Student: The target is a nitroreductase family deazaflavin-dependent oxidoreductase from a Gammaproteobacteria bacterium: MSVNTQPWFIEHMALWARDPVSAHDWDTTPVGGAGICPTLLLTTRGRHSGDEKSLPLLYQPSGEGFVIVASRGGSAHHPGWYHNLQGDPACKARVGCMHYHLLARTLEGDERARWWHAMSRFWPAYTDYQARTTRQIPVVMLRITSAELIR

The starting design is a 68-residue minibinder: MKLLDILKFKIDIDSPKFQKLRKEYNKAQMEAQREFYKNGGKPDSPNVKKFRAKYKKVKERFKKYLEQ

Computed backbone of the complex, before any changes:
């Protein structure tokens, strides 16, 4: 069964529509997490369909914008949204009541290593995910290109 | 022009005031998250409460700036 049919995923998506502040400070306890974690609602363009696809992701803020991790729980293949960003790096994200237009880049070398460690401090499960797969889990910087407040 | 476009307010992301307030917001968020995980996910500890309260105040200040 795909993640898109899980009750917690459906409820989190619905929460983004009705109360984006609470959706941002997401309570991960129902899914086995340790408490409140910041999330963003990422929107990418499907590389095959052209349709917009959205999902919530854990993130850490950066000077340029936001950092996200294409872990997919340590599965053998990159998540679909990462493939979408490889096809079109222009994307959008909601962060609370803010709507950002962003440009994605995959981090490499020392920059990737620094952000991987920073992300793993806040979500230690990333280390376990990396141990489950031989692919190097991508770390993605989302650079803010424009921003709007949605009231 | 759509109705939704009228309800959106473009933010000058290059302004020093936006950049300063966003930096303060980011710092408060990271501090609250770090303190929470350092204390084993215990929301009731005095330090977790302290940093969450600071984060809440910084969020409200940022929101007021964005809304003018």
């Amino acid at each position: 069964m795909s993640v898109n049919t899980q009750p917690w995923f459906i409820e989190h998506m619905a929460l983004w529509a009705r109360d984006p502040v609470s959706a941002h400070d997401w309570d991960t306890t129902p899914v086995g997490g340790a408490g409140i974690c910041p999330t963003l609602l990422l929107t990418t363009r499907g590389r095959h369909s052209g349709d917009e696809k959205s999902l919530p992701l854990l993130y850490q803020p950066s000077g340029e914008g936001f950092v996200i991790v294409a872990s997919r729980g340590g599965s053998a293949h990159h998540p679909g949204w990462y493939h979408n960003l490889q096809g079109d790096p222009a994307c959008k994200a909601r962060v609370g009541c803010m709507h950002y237009h962003l440009l994605a880049r995959t981090l490499e070398g020392d920059e990737r290593a620094r952000w991987w460690h920073a992300m793993s401090r806040f979500w230690p499960a990333y280390t376990d995910y990396q141990a489950r797969t031989t692919r190097q889990i991508p770390v993605v910087m989302l650079r803010i290109t424009s921003a709007e407040l949605i009231r | 022009m759509k109705l939704l476009d009228i309800l959106k307010f473009k933010i000058d992301i290059d302004s020093p005031k936006f950049q300063k307030l966003r930096k303060e917001y980011n710092k408060a968020q990271m501090e609250a998250q770090r303190e929470f995980y350092k204390n084993g996910g215990k929301p009731d500890s005095p330090n977790v409460k302290k940093f969450r309260a600071k984060y809440k105040k910084v969020k409200e200040r940022f929101k007021k700036y964005l809304e003018q």

Where do they meet?

Tutor: Every structure and outcome here is computed, with no experiment to confirm it. The binder's short strand and following loop lie along target residues Ile144 to Arg151. Its second helix crosses target Pro38, Phe122 and the loop from Tyr59 to Gly65, while its third reaches target Asp25, Met98 and Leu149.

Student: In the first round, how does Q29I rank against the starting design?

Tutor: Below it in predicted binding. Binder Gln29, in the second helix, rests on target Pro38 and hydrogen-bonds to target Tyr59. Isoleucine keeps the proline contact but has no polar group for the bond, which probably explains the drop.

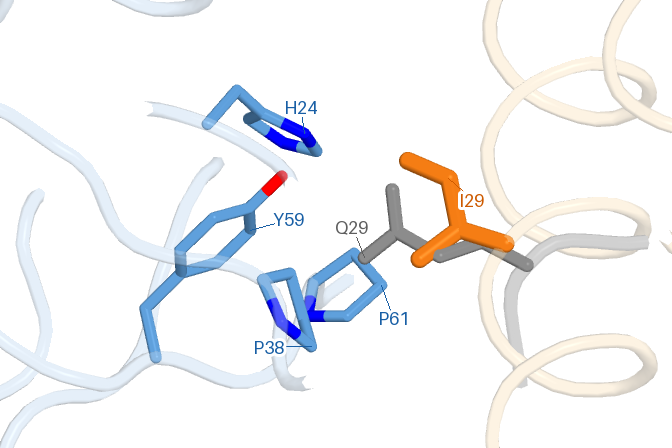
Q29I is shown near target His24, Pro38, Tyr59 and Pro61, with the old side chain gray, the new one orange and target residues blue. In every panel, a dashed line is a polar contact in that particular model; the discussion ignores those that don't recur across predictions.

Student: Does binding get worse or better with Y37F?

Tutor: Most likely neither, by the prediction. Binder Tyr37, in the second helix, touches target Ala34 and Phe122, while phenylalanine keeps only Ala34. The hydroxyl seems dispensable, but with no gain the edit is dropped.

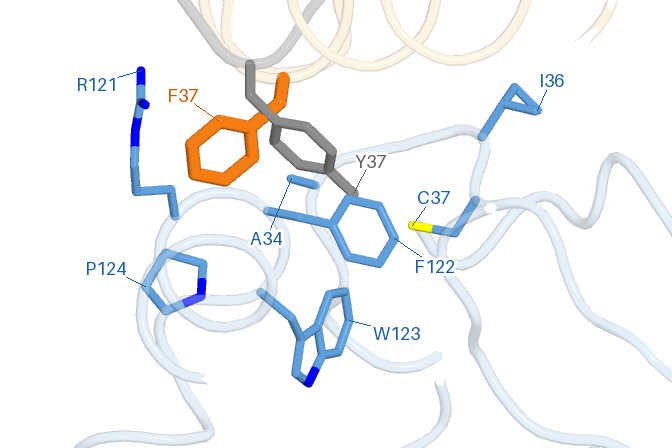
Y37F is shown with target Ala34, Arg121, Phe122 and Pro124.

Student: Would K59R bind less well than the running best?

Tutor: No, it is predicted to bind about as well. Binder Lys59, in the third helix, forms a salt bridge with target Asp25, and so does arginine. Either positive group appears to serve.

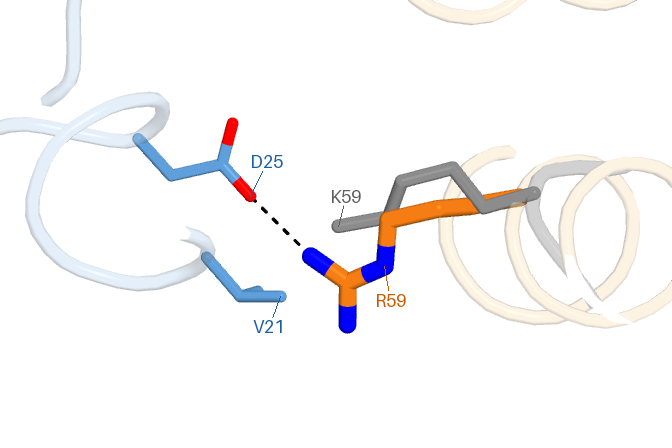
K59R is shown beside target Val21 and Asp25.

Student: Where does I13E rank?

Tutor: Far below the running best in predicted binding. Binder Ile13, in the loop, lies against the target strand from Ile144 to Ala147. The variant cannot be placed reliably, so its contacts are unknown, but burying a charge in place of a hydrophobic side chain is plausibly costly.

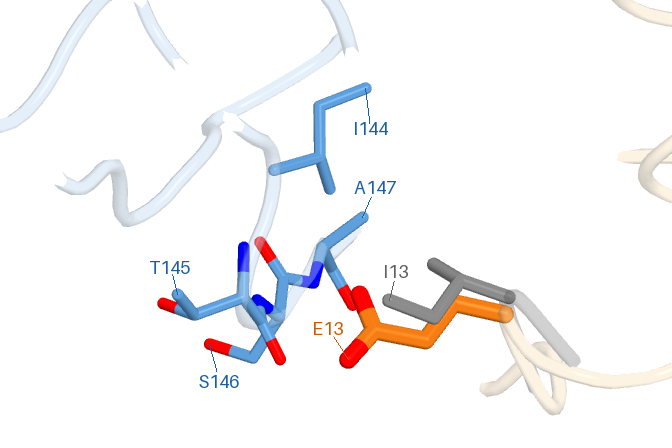
I13E is laid onto the earlier design's pose, beside target Ile144, Thr145, Ser146 and Ala147.

Student: Is binding worse or better with I11F?

Tutor: Worse, the prediction says. Binder Ile11, in the same loop, nestles against target Ala147, Glu148 and Leu149. Phenylalanine keeps the backbone hydrogen bond to Ala147 but trades packing there for target Met98. The ring may fit this strand less well than a compact, branched side chain.

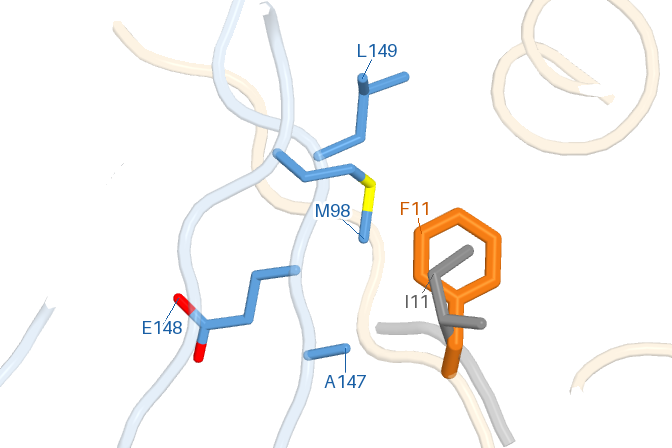
I11F is shown with target Met98, Ala147, Glu148 and Leu149.

Student: Would N26W bind less well?

Tutor: Yes, less well as modelled. Binder Asn26, in the second helix, sits against target Pro61, and tryptophan does too. Bulk may be the trouble, but the contacts do not explain the loss.

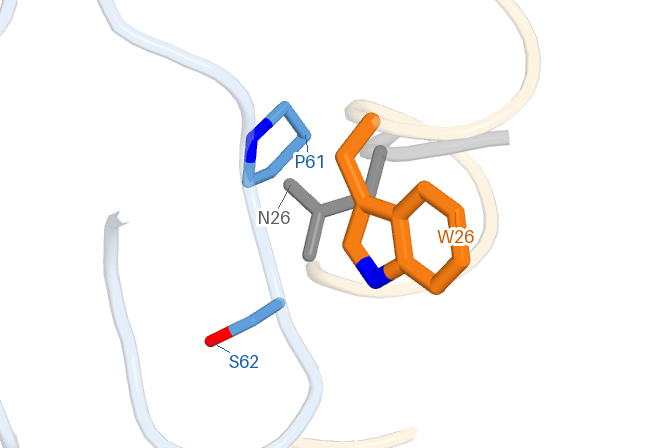
N26W is shown beside target Pro61 and Ser62.

Student: How does R52Y compare with the running best?

Tutor: Level with it in predicted binding. Binder Arg52, in the third helix, only grazes target Ile36. Tyrosine settles against it, yet that extra hydrophobic contact brings no evident benefit.

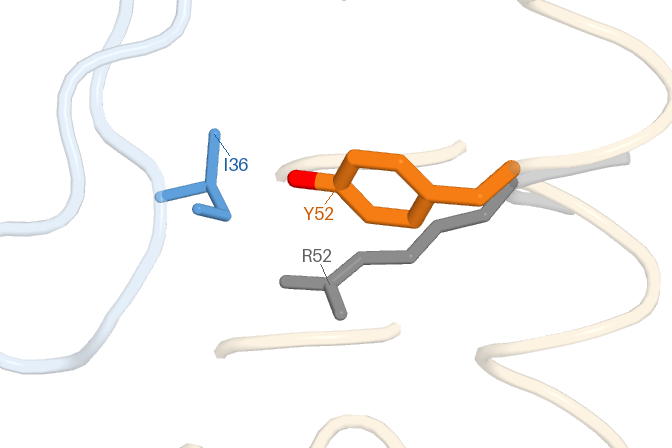
R52Y is shown beside target Ile36.

Student: Do R22K and L66V together make binding worse or better?

Tutor: Worse is the expectation. Binder Arg22, in the second helix, hydrogen-bonds to the target backbone at Ser62, Gly63 and Gly65, whereas lysine bonds only to Ser62. In the third helix, binder Leu66 touches target Met98 and Leu149, and the shorter valine loses Leu149. This round cannot divide the blame.

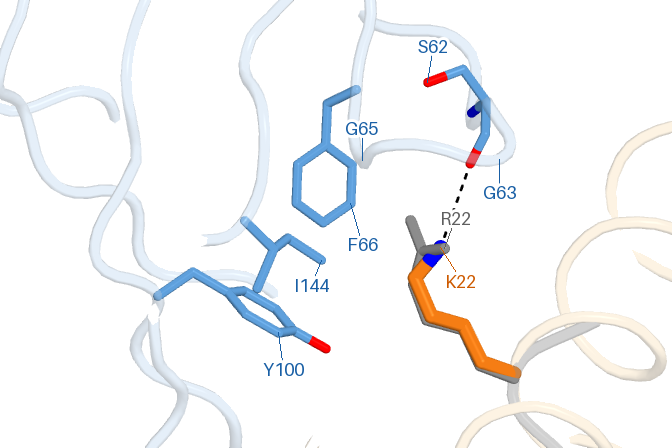
R22K is shown with target Ser62, Gly63, Gly65 and Ile144.

Student: Would K8H with F36W weaken binding?

Tutor: No, predicted binding is about the same. On the binder strand, histidine replaces Lys8's salt bridge to target Glu148 with a hydrogen bond. In the second helix, replacing binder Phe36 with tryptophan shifts contact from target Ala34 and Gly35 to Gly35 and Ile36. These may be roughly even exchanges.

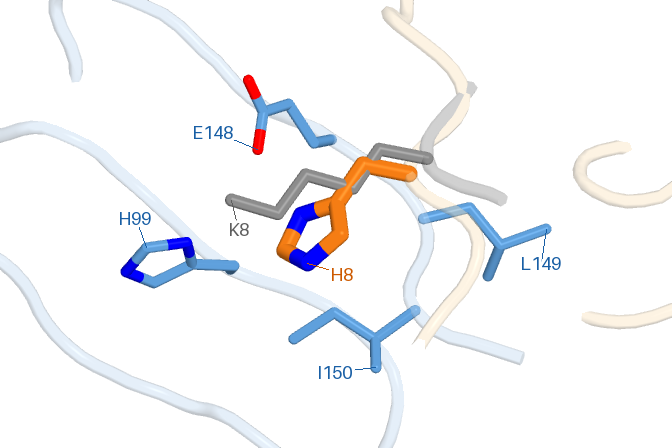
K8H is shown with target His99, Glu148, Leu149 and Ile150.

Student: How does R22K rank on its own?

Tutor: Below the running best, as computed. This time lysine makes none of the loop hydrogen bonds and merely brushes target Phe66, Tyr100 and Ile144. Charge alone seems insufficient: arginine's broad guanidinium group can donate to several backbone carbonyls at once.

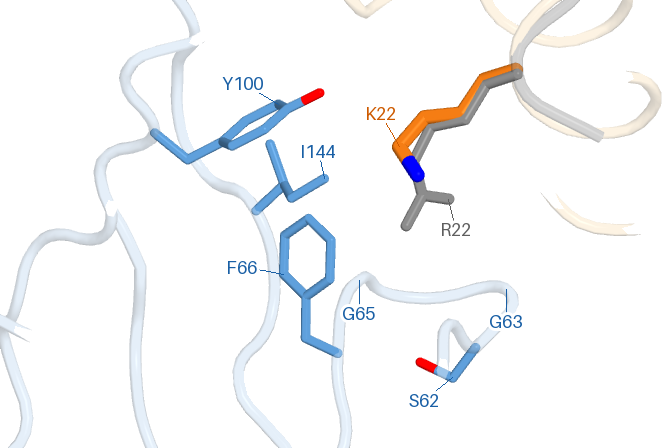
R22K is shown with target Ser62, Gly63, Gly65, Phe66, Tyr100 and Ile144.

Student: Does Q33S hurt or help?

Tutor: It is predicted to hurt. Binder Gln33, in the second helix, contacts target Pro38 and Phe122 and hydrogen-bonds to target Gln60. Serine retains only Phe122, apparently being too short to reach the others.

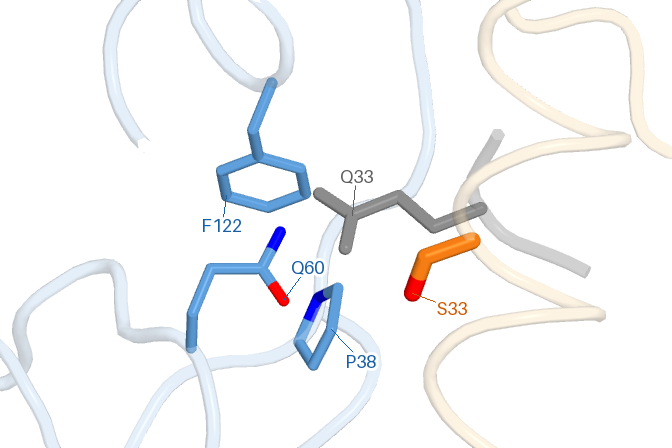
Q33S is shown with target Pro38, Gln60 and Phe122.

Student: Would Y55G bind less well?

Tutor: Yes, far less well in the prediction. Binder Tyr55 hydrogen-bonds to target Asp25, while glycine makes no lasting contact. Exchanging a large ring for flexible glycine may also loosen the third helix, so the lost bond need not be the whole cause.

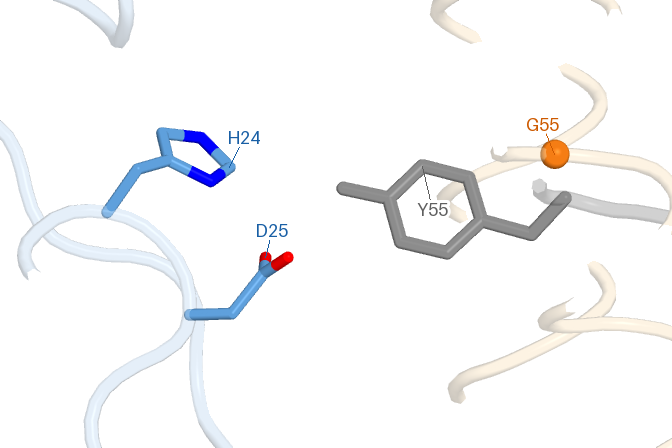
Y55G is shown beside target His24 and Asp25.

Student: Where does Q29S stand against the running best?

Tutor: Far below it in predicted binding. Serine loses both the bond to target Tyr59 and the packing on target Pro38. Isoleucine keeps that packing and suffers less, suggesting that binder Gln29 contributes through both its length and its amide.

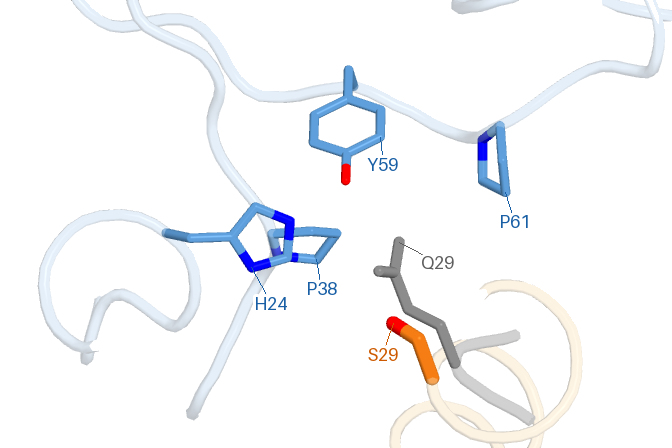
Q29S is shown with target His24, Pro38, Tyr59 and Pro61.

Student: Does binding get worse or better with K63Y?

Tutor: Better, by the prediction. Binder Lys63, in the third helix, has no stable partner on the target. Tyrosine lies against target Val21, Cys97 and Leu149 and hydrogen-bonds to the Cys97 backbone, so a ring with a polar tip seems to suit this hydrophobic patch. Binder Glu67 also gains a salt bridge to target Arg151. The K63Y design replaces the start as the running best.

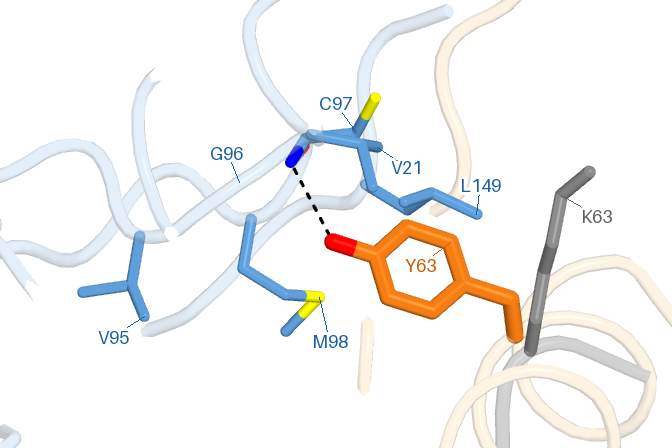
K63Y is shown with target Val21, Cys97, Met98 and Leu149.

Student: Would adding L7K and Y25K weaken binding?

Tutor: No, it is expected to stay about the same. Binder Leu7, in the first helix, bonds backbone to backbone with target Arg151, as does lysine. Binder Tyr25, in the second, only skims target His24, and lysine loses that touch. Binder Tyr55 also loses its bond to target Asp25, hinting that this bond is not essential.

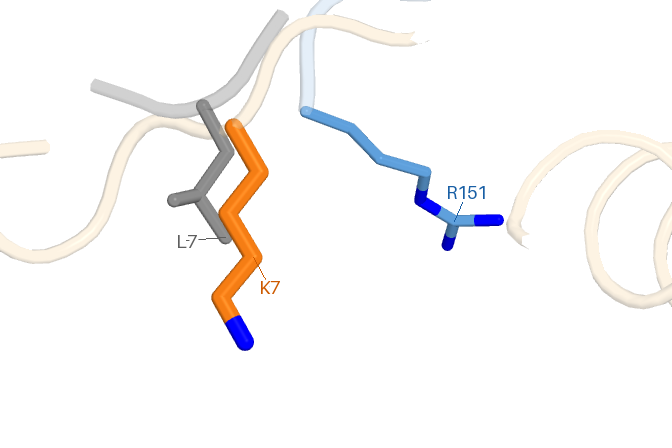
L7K is shown beside target Arg151.

Student: How do F9K and Y37K together rank?

Tutor: Level with the running best, as modelled. Lysine in place of binder Phe9 keeps the strand's backbone bond to target Leu149 but loses the packing there, which binder Ile11 picks up. Binder Lys37 exchanges tyrosine's contact with target Phe122 for a hydrogen bond to the backbone of target Arg121.

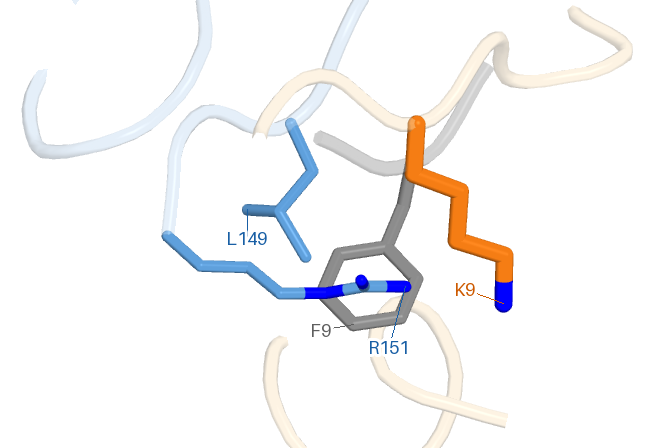
F9K is shown beside target Leu149 and Arg151.

Student: Is binding worse or better with Y63W and E67S?

Tutor: Far worse, the prediction says. Binder Trp63 still touches target Cys97 and Leu149, but loses target Val21 and the Cys97 backbone bond. Nearby, serine gives up binder Glu67's salt bridge to target Arg151 and most of its packing. Either edit, or both, could be responsible.

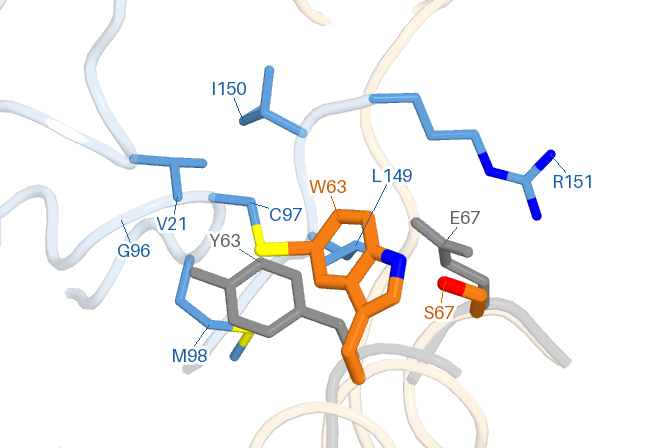
Y63W and E67S are shown with target Val21, Cys97, Leu149 and Arg151.

Student: Would F9K with F36L bind less well than the running best?

Tutor: No, it is predicted to bind better, and both edits are carried forward. Binder Lys9 again keeps the backbone bond to target Leu149 while binder Ile11 takes up the packing. Binder Leu36 meets target Gly35 and Ile36 instead of Ala34 and Gly35. Leucine may fit more neatly, but tryptophan reaches the same residues, so contacts alone do not explain the gain. Neither edit is tried alone, so the credit goes to the pair.

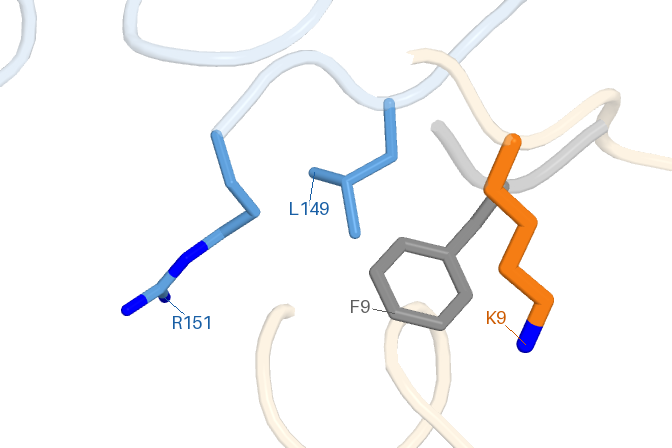
F9K is shown with target Leu149 and Arg151.

Student: Where does K54R with K59R rank?

Tutor: Level with the running best in predicted binding. In the binder's third helix, neither lysine nor arginine at position 54 holds a target contact. Binder Arg59 keeps the salt bridge to target Asp25 and adds contact with target Val21, while binder Arg52 also pairs with Asp25. More contacts here bring no apparent advantage.

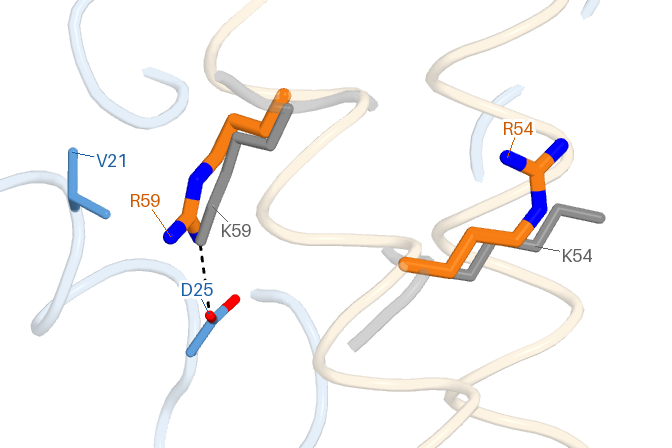
K59R and K54R are shown with target Val21 and Asp25.

Student: Which design is best overall?

Tutor: The one carrying F9K, F36L and K63Y, which has a confidently modelled interface and is predicted to bind better than the start: MKLLDILKKKIDIDSPKFQKLRKEYNKAQMEAQRELYKNGGKPDSPNVKKFRAKYKKVKERFYKYLEQ

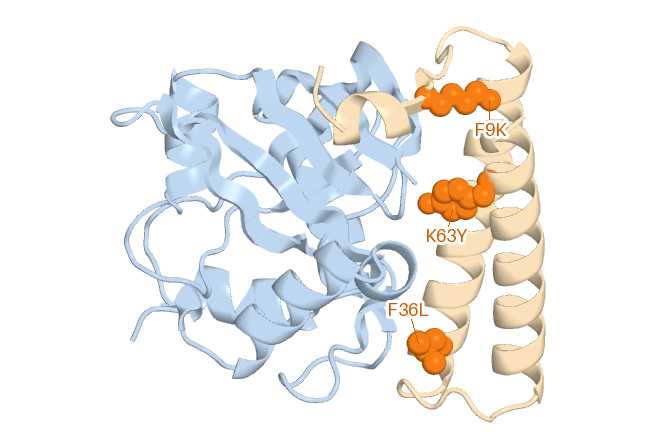
The final complex is shown with the target pale blue, the binder pale orange and the side chains from F9K, F36L and K63Y as orange spheres.

Student: What does this target want from a binder?

Tutor: The predictions favor backbone pairing with the target strand around Ala147 and Leu149, supported by the compact hydrophobic side chains of binder Ile11 and Ile13. In the binder's second helix they favor long polar side chains: Arg22 for the target loop's backbone, and Gln29 and Gln33 to cover target Pro38 while bonding to target Tyr59 and Gln60. In the third, they favor keeping binder Tyr55 and placing Tyr63 against target Cys97 and Leu149. Binder Leu36 is favored together with Lys9, and binder positions 37, 52 and 59 tolerate the substitutions tried.

On the binder, they argue against glutamate at 13, large rings at 11 or 26, lysine at 22, shorter side chains at 29 or 33, glycine at 55, and Trp63 combined with Ser67.